# Design review of a nanobody against a Cro/Cl family transcriptional regulator

Target, a Cro/Cl family transcriptional regulator: MGLLEYIRPMTSEQLEAFAFGCGTTPGQIKQVAYGRRASAELAIRIDIASGAAVTCEDIRPDVDWGYLRNSNDSNKAA

Starting nanobody, numbered sequentially rather than by an antibody scheme: QVQLVESGGGVVQPGRSLRLSCAASGFTLRYTVLGWYRQAPGKQRELVASINIINDPIQYADSVKGRFTISRDNSKNTMYLQMNSLKPEDTAVYYCAKFEFTKGPAFLSYWGQGTQVTVSS

This is the structural model for those sequences.
Amino acid sequence: MGLLEYIRPMTSEQLEAFAFGCGTTPGQIKQVAYGRRASAELAIRIDIASGAAVTCEDIRPDVDWGYLRNSNDSNKAA
Amino acid sequence: QVQLVESGGGVVQPGRSLRLSCAASGFTLRYTVLGWYRQAPGKQRELVASINIINDPIQYADSVKGRFTISRDNSKNTMYLQMNSLKPEDTAVYYCAKFEFTKGPAFLSYWGQGTQVTVSS
């Protein structure tokens, strides 16, 4: 699900609380929803805070998340 | 059912302290923000202090920084607001709130009934 779609039904209070849960501001969440590039860290925080309704792949499709997940698997990296 | 019950409000003189409690029950904790809000007569409800349960950051409204402290006691499932150096401007109904974000579009907001704080001579 896209971030804009996810936040659209939120009240101002809900969006403030969601942004705080992500460690950011409502303004930054809106900017990312409209296409501003988020850091990988923020993409991960949005993924976690939304319960994966908006994934880090949705936010940053340019990042090879599959590679990063496999790099953290010590069985494969060894 | 999630229930939030505030207590500890009252009438106090300026410069005095109060401690508000928010007793919580029925929680299934995931990806949640807890906070204290207040609403004075004729004003919009405003954030006073909040805590992010996941990574424990705390935020305060600028008007209360240095005077108010949010905390919680997980063994009692209770959130607190310690209010020091109270001013007449702090007069309001104080609410505790819980915000829960889910995979679906159904975002859950839970509010207590409120407790009155009145600061006057």
């Amino acid at each position: 699900m896209g971030l804009l779609e996810y936040i659209r039904p939120m009240t101002s209070e809900q969006l403030e609380a969601f942004a705080f849960g992500c460690g950011t501001t409502p303004g930054q969440i809106k900017q990312v929803a409209y296409g501003r590039r988020a850091s990988a860290e923020l993409a991960i925080r949005i993924d976690i805070a939304s319960g994966a309704a908006v994934t880090c792949e949705d936010i940053r499709p340019d990042v090879d998340w599959g590679y990063l997940r496999n790099s953290n698997d010590s069985n494969k990296a060894a | 059912q999630v229930q939030l019950v505030e207590s500890g409000g009252g009438v106090v003189q300026p410069g005095r302290s109060l401690r508000l409690s928010c007793a919580a029950s029925g929680f299934t904790l995931r990806y949640t923000v807890l906070g204290w809000y207040r609403q004075a007569p004729g004003k919009q409800r405003e954030l006073v202090a909040s805590i992010n349960i996941i990574n424990d950051p705390i935020q305060y409204a600028d008007s209360v920084k240095g005077r108010f402290t949010i905390s919680r006691d997980n063994s009692k499932n209770t959130m607190y607001l310690q209010m020091n150096s109270l001013k007449p401007e702090d007069t309001a109904v104080y609410y505790c709130a819980k915000f829960e974000f889910t995979k679906g579009p159904a975002f859950l907001s839970y509010w207590g009934q409120g407790t009155q704080v009145t600061v006057s001579s």

Every structure and binding outcome here was predicted, with no affinity measurement behind it.

## CDR3 and the surroundings of target Phe20

The first candidate combined Lys103Arg and Gly104Ser in the nanobody's CDR3. Lys103 lay against target Gly51 and Ala53, while Gly104 had no lasting contact. Computed binding went down, and the starting design remained the parent sequence. No reliable pose emerged to explain the loss.

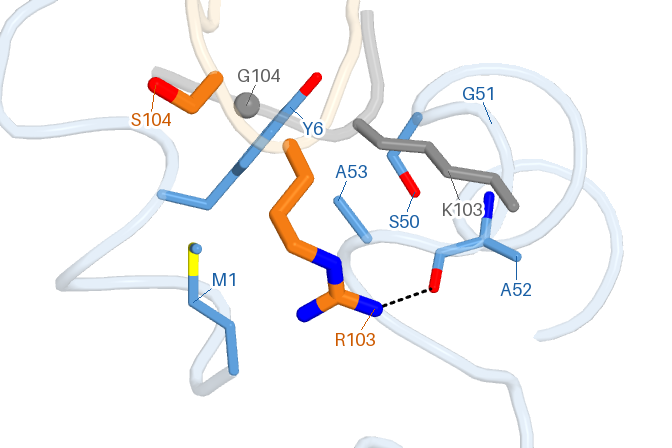
Lys103Arg and Gly104Ser near target Gly51 and Ala53, with old side chains gray, new ones orange and target residues blue. The close-ups each come from a single predicted structure, whose polar contacts are dashed; the text counts only contacts that most of the models share.

Gln59Leu and Phe99Leu came next. Gln59 in CDR2 touched target Phe20, and Phe99 in CDR3 covered target Glu13, Gln14 and Ala17. The calculation disfavored the pair. The pose was uncertain, but leucine may have covered that helix less fully than a ring.

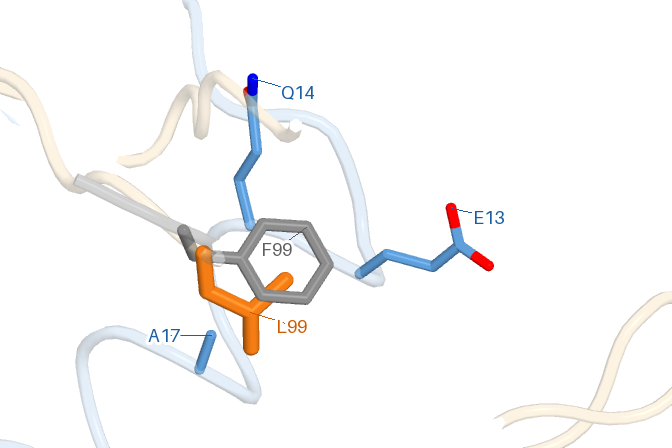
Phe99Leu overlaid on the parent pose, beside target Glu13, Gln14 and Ala17.

Pro57Phe and Thr102Ser altered a CDR2 proline resting on target Phe20 and a CDR3 threonine whose backbone hydrogen-bonded to target Tyr6. Predicted binding was about the same, so the parent sequence stayed. Both contacts persisted, consistent with a backbone bond having little need for threonine's methyl group.

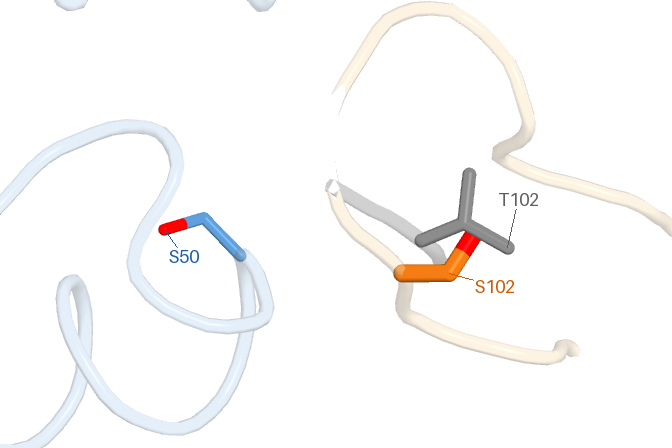
Thr102Ser beside target Ser50.

Thr102Glu changed the same backbone-bonded position, while Phe107Val removed a CDR3 ring lying against target Tyr6, Pro9 and Met10. This candidate was predicted to destabilize the complex. Without a dependable pose, the effects of added charge and lost bulk could not be separated.

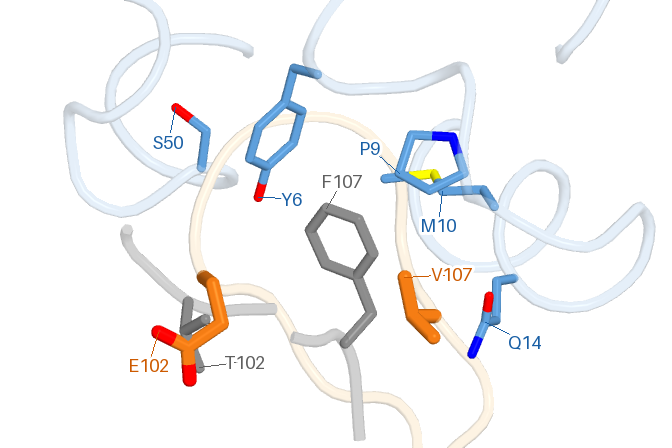
Phe107Val and Thr102Glu overlaid on the parent pose, with target Tyr6, Pro9, Met10, Gln14 and Ser50.

Tyr31Trp enlarged a CDR1 residue with no steady partner, and Gln59Val shortened a neighbor of target Phe20. Predicted binding was weaker. The candidate could not be placed with confidence, leaving the cause open.

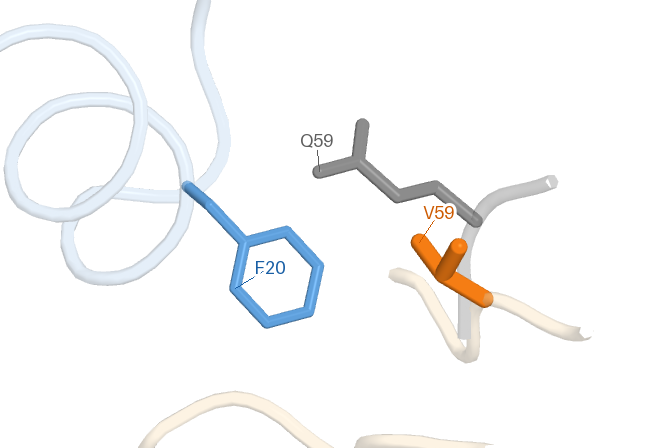
Gln59Val beside target Phe20.

Within CDR2, Ser50Thr and Ile51Asn replaced one residue that pressed against target Phe20 and another that grazed it. Computed binding fell. No pose was trustworthy, though a polar asparagine at a typically buried position may have unsettled the loop's base.

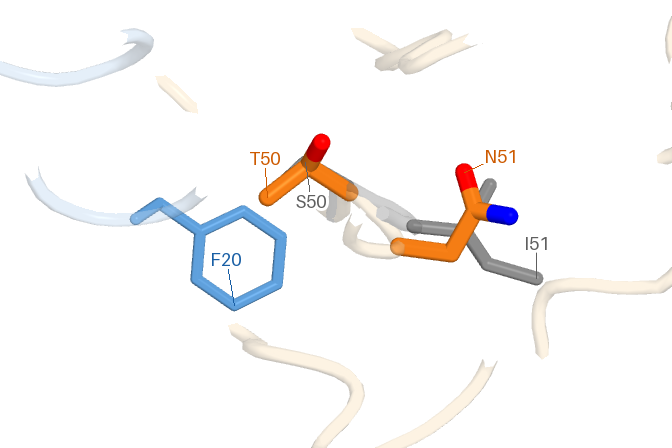
Ser50Thr and Ile51Asn overlaid on the parent pose, near target Phe20.

Pro57Ile was paired with Phe107Val, changing the proline on target Phe20 and the ring on target Tyr6, Pro9 and Met10. Predicted binding was far stronger, and this became the parent sequence. Ile57 stayed on target Phe20, Val107 met target Gln14, and framework Tyr37 reached target Glu13. Binder Asn52 lost its hydrogen bond to the target Phe20 backbone, and binder Phe101 left target Gln14.

The two branched hydrophobic side chains may have let the nanobody seat differently. Since Phe107Val had also appeared in a disfavored candidate, its companion replacement apparently mattered, and neither change could take sole credit.

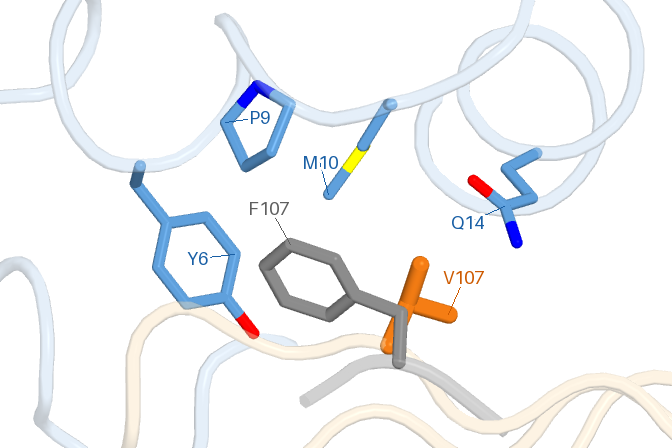
Phe107Val with target Tyr6, Pro9, Met10 and Gln14.

Ser50Met and Gln59Phe made two neighbors of target Phe20 larger and more hydrophobic. Computed binding held roughly level, and neither was kept. Both still touched that ring and Met50 also reached target Ala17, suggesting that extra nonpolar surface here offered little.

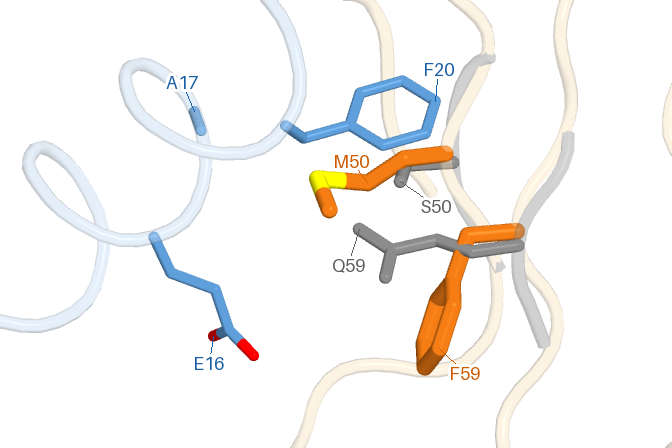
Ser50Met and Gln59Phe with target Glu16, Ala17 and Phe20.

## CDR3 and the target patch from Arg45 to Ala53

The following candidate carried Tyr31Val and Phe99Glu. In the parent sequence, Tyr31 now leaned on target Ile48 and Ala49, and Phe99 on target Gln14 and Ala17. The calculation strongly disfavored the pair. It gave no reliable pose, but burying a carboxylate where a ring had covered alanine was a plausible cost.

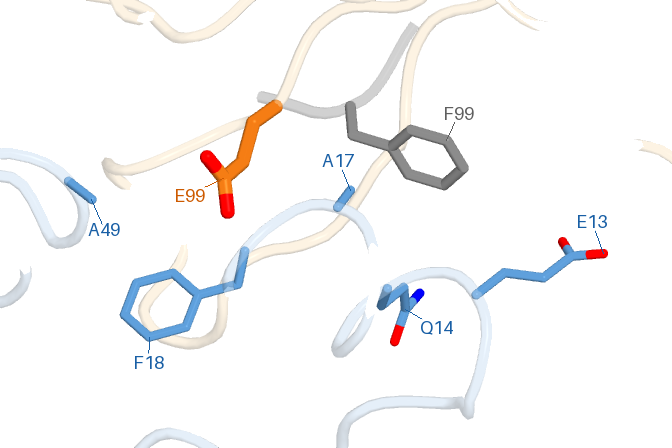
Phe99Glu among target Glu13, Gln14, Ala17, Phe18 and Ala49.

Pro105Gly and Leu108Tyr changed two CDR3 residues without persistent target contacts. Computed binding dropped sharply. Gly105 only brushed target Met1, Tyr6 and Ala53, Tyr108 skimmed target Gln14, and framework Leu47 met target Glu16. These contacts did not explain the drop, though exchanging rigid proline for flexible glycine may have loosened the loop.

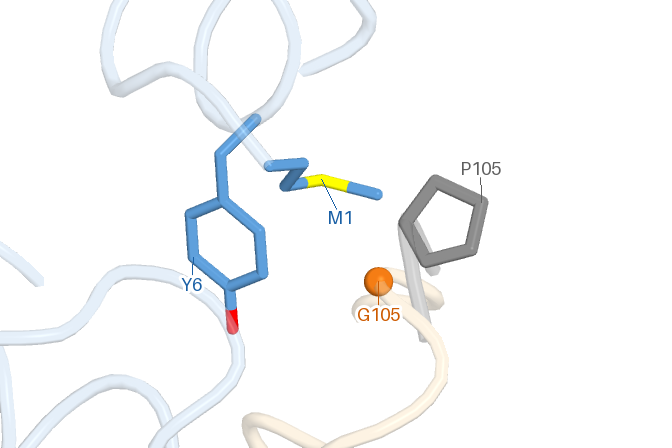
Pro105Gly near target Met1 and Tyr6.

Lys103Met removed a charge beside target Ala53, and Val107Ile added a carbon beside target Gln14. Predicted binding was much weaker. Met103 made only glancing contact with target Ser50, Gly51 and Ala53, while Ile107 touched target Met10 and Gln14. Lysine may have suited this loop's polar backbone better, or position 107 may have had little spare room.

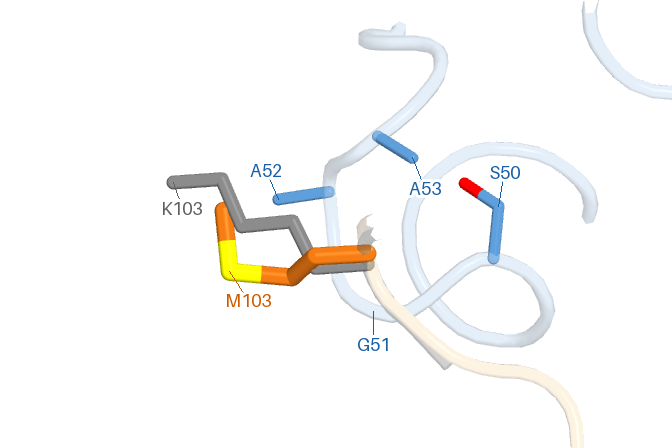
Lys103Met with target Ser50, Gly51, Ala52 and Ala53.

Tyr31Thr took away the ring on target Ile48 and Ala49, and Asn55Leu changed a CDR2 residue with no regular partner. The pair was predicted to stabilize the complex and entered the parent sequence. Thr31 made no steady contact, but Leu55 lay against target Arg45 and binder Ile54 reached target Ile48. Binder Asn52 regained its bond to the target Phe20 backbone and touched target Gly21. Leucine can suit arginine's nonpolar stem, and the smaller residue at 31 may have let CDR2 approach.

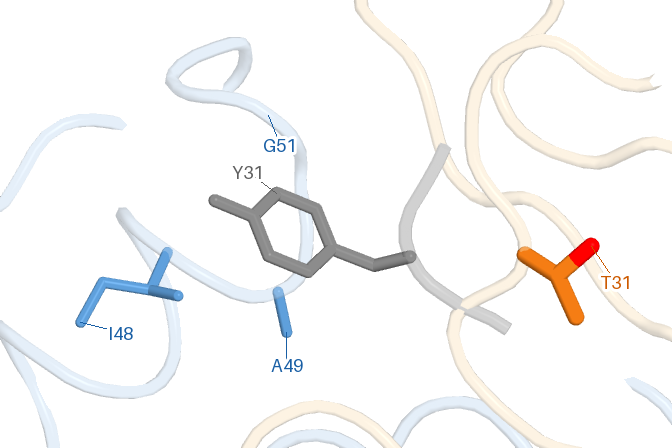
Tyr31Thr with target Ile48, Ala49 and Gly51.

## The loops around target Ala17 to Gly21

Val33Phe enlarged a CDR1 residue on target Ala17 and Phe20, while Lys103Trp replaced the lysine now against target Ala52 and Ala53. Computed binding went down. Trp103 kept both partners, but Phe33 retained only Ala17. Binder Asn52 and Ile57 lost hold of target Phe20, although binder Leu47 gained target Glu16 and Phe20, and binder Leu55 gained target Ile48. The added bulk probably displaced part of CDR2.

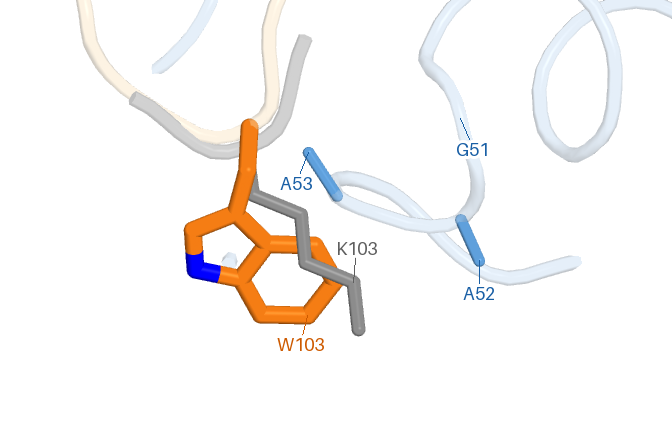
Lys103Trp with target Gly51, Ala52 and Ala53.

Asn52His and Phe101Asn were tried together. Asn52 hydrogen-bonded to the backbone of target Phe20 and Gly21, and Phe101 nestled among target Met10, Ala17 and Phe18. The candidate was predicted to destabilize the complex severely. His52 merely touched target Gly21, and Asn101 bonded to the target Ala49 backbone. Binder Val107 gained a backbone bond to target Gln14, but binder Ala106 lost one to target Tyr6, and contacts with target Ile48 and Ala52 were lost. The new polar bonds likely could not repay vacating a hydrophobic patch.

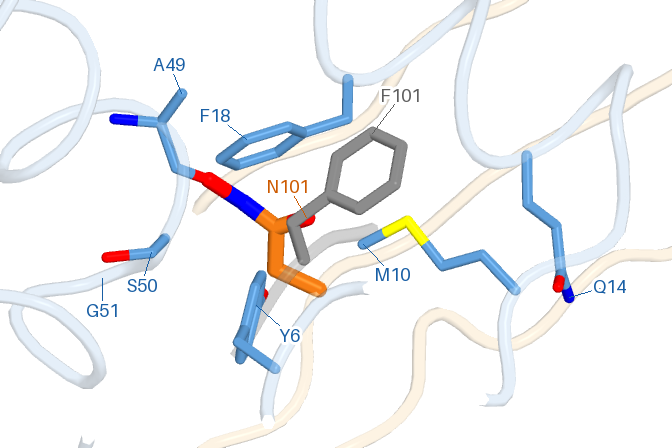
Phe101Asn with target residues including Met10, Phe18 and Ala49.

Asn52Ser shortened that same hydrogen-bonding residue, and Ile54Val trimmed the side chain on target Ile48. The calculation favored this candidate, which became the parent sequence. Ser52 touched target Phe20 without the former hydrogen bonds, and Val54 kept target Ile48. Binder Leu55 and Lys103 added target Gly21 and Gly51, respectively, while framework Tyr37 left target Glu13. A compact CDR2 may have been worth more than those bonds.

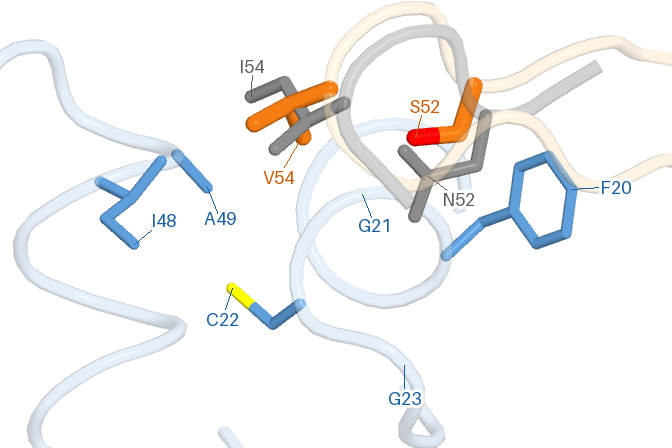
Asn52Ser and Ile54Val with target residues including Phe20, Gly21 and Ile48.

Val33Phe returned alongside Phe101Ile. Val33 sat on target Ala17, and Phe101 on target Met10, Ala17 and Phe18. Predicted binding was far weaker. Phe33 reached target Ala17 and Phe20, but Ile101 touched only target Ser50. Binder Phe99 gained target Glu13, while binder Thr31, Ser50 and Gln59 lost links to target Ala49, Phe20 and Glu16, respectively. Losing the ring at 101 and crowding position 33 may both have contributed.

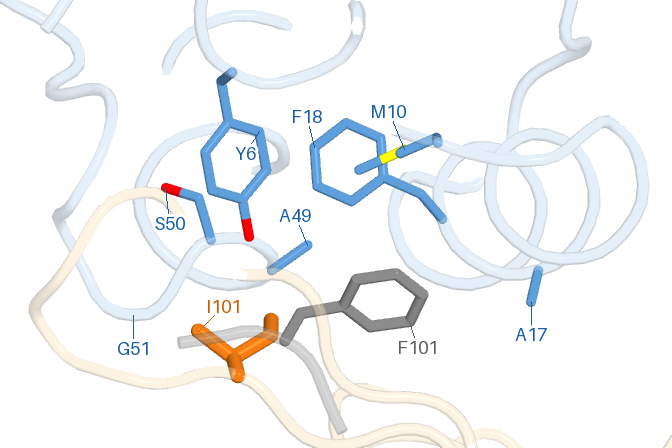
Phe101Ile with target residues including Met10, Ala17, Phe18 and Ser50.

## The whole interface

The best design carried Tyr31Thr, Asn52Ser, Ile54Val, Asn55Leu, Pro57Ile and Phe107Val. Its interface was confidently modelled, and its predicted binding was far stronger than the starting nanobody's.

Final sequence: QVQLVESGGGVVQPGRSLRLSCAASGFTLRTTVLGWYRQAPGKQRELVASISIVLDIIQYADSVKGRFTISRDNSKNTMYLQMNSLKPEDTAVYYCAKFEFTKGPAVLSYWGQGTQVTVSS

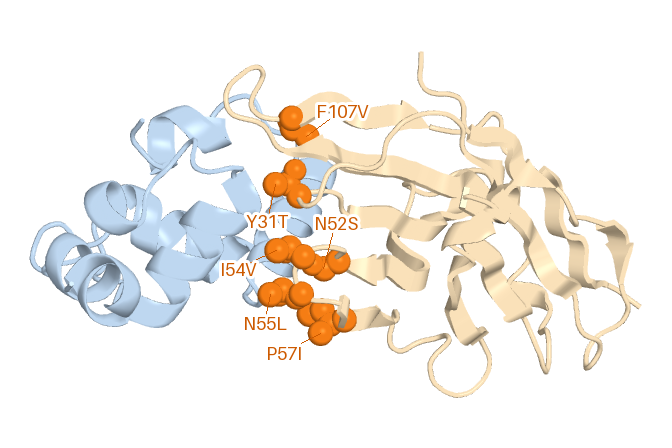
The final complex, with the target pale blue, the binder pale orange and side chains differing from the start as orange spheres.

Because replacements came in pairs, single-position preferences remain inferences. The predictions favored aromatic rings at binder 99 and 101, covering target Gln14, Ala17, Met10 and Phe18. Around target Phe20 they favored small Ser52 and branched Ile57, with Ser50 and Gln59 sufficient. Aliphatic Val54 and Leu55 suited target Ile48 and Arg45, accompanied by compact residues at binder 31, 33 and 107.

The favored design also held target Tyr6 through the backbones of binder Thr102 and Ala106, and laid Lys103 along target Gly51 to Ala53. Binder Gln59 and Ser109 hydrogen-bonded to target Glu16 and Gln14, respectively, while target Glu13 formed a salt bridge with the nanobody's own Arg45 and touched its Trp111.

The predictions disfavored candidates that removed the ring at binder 99 or 101, put phenylalanine at 33, replaced Lys103, introduced glutamate at 99 or 102, or altered Pro105 and Leu108 together.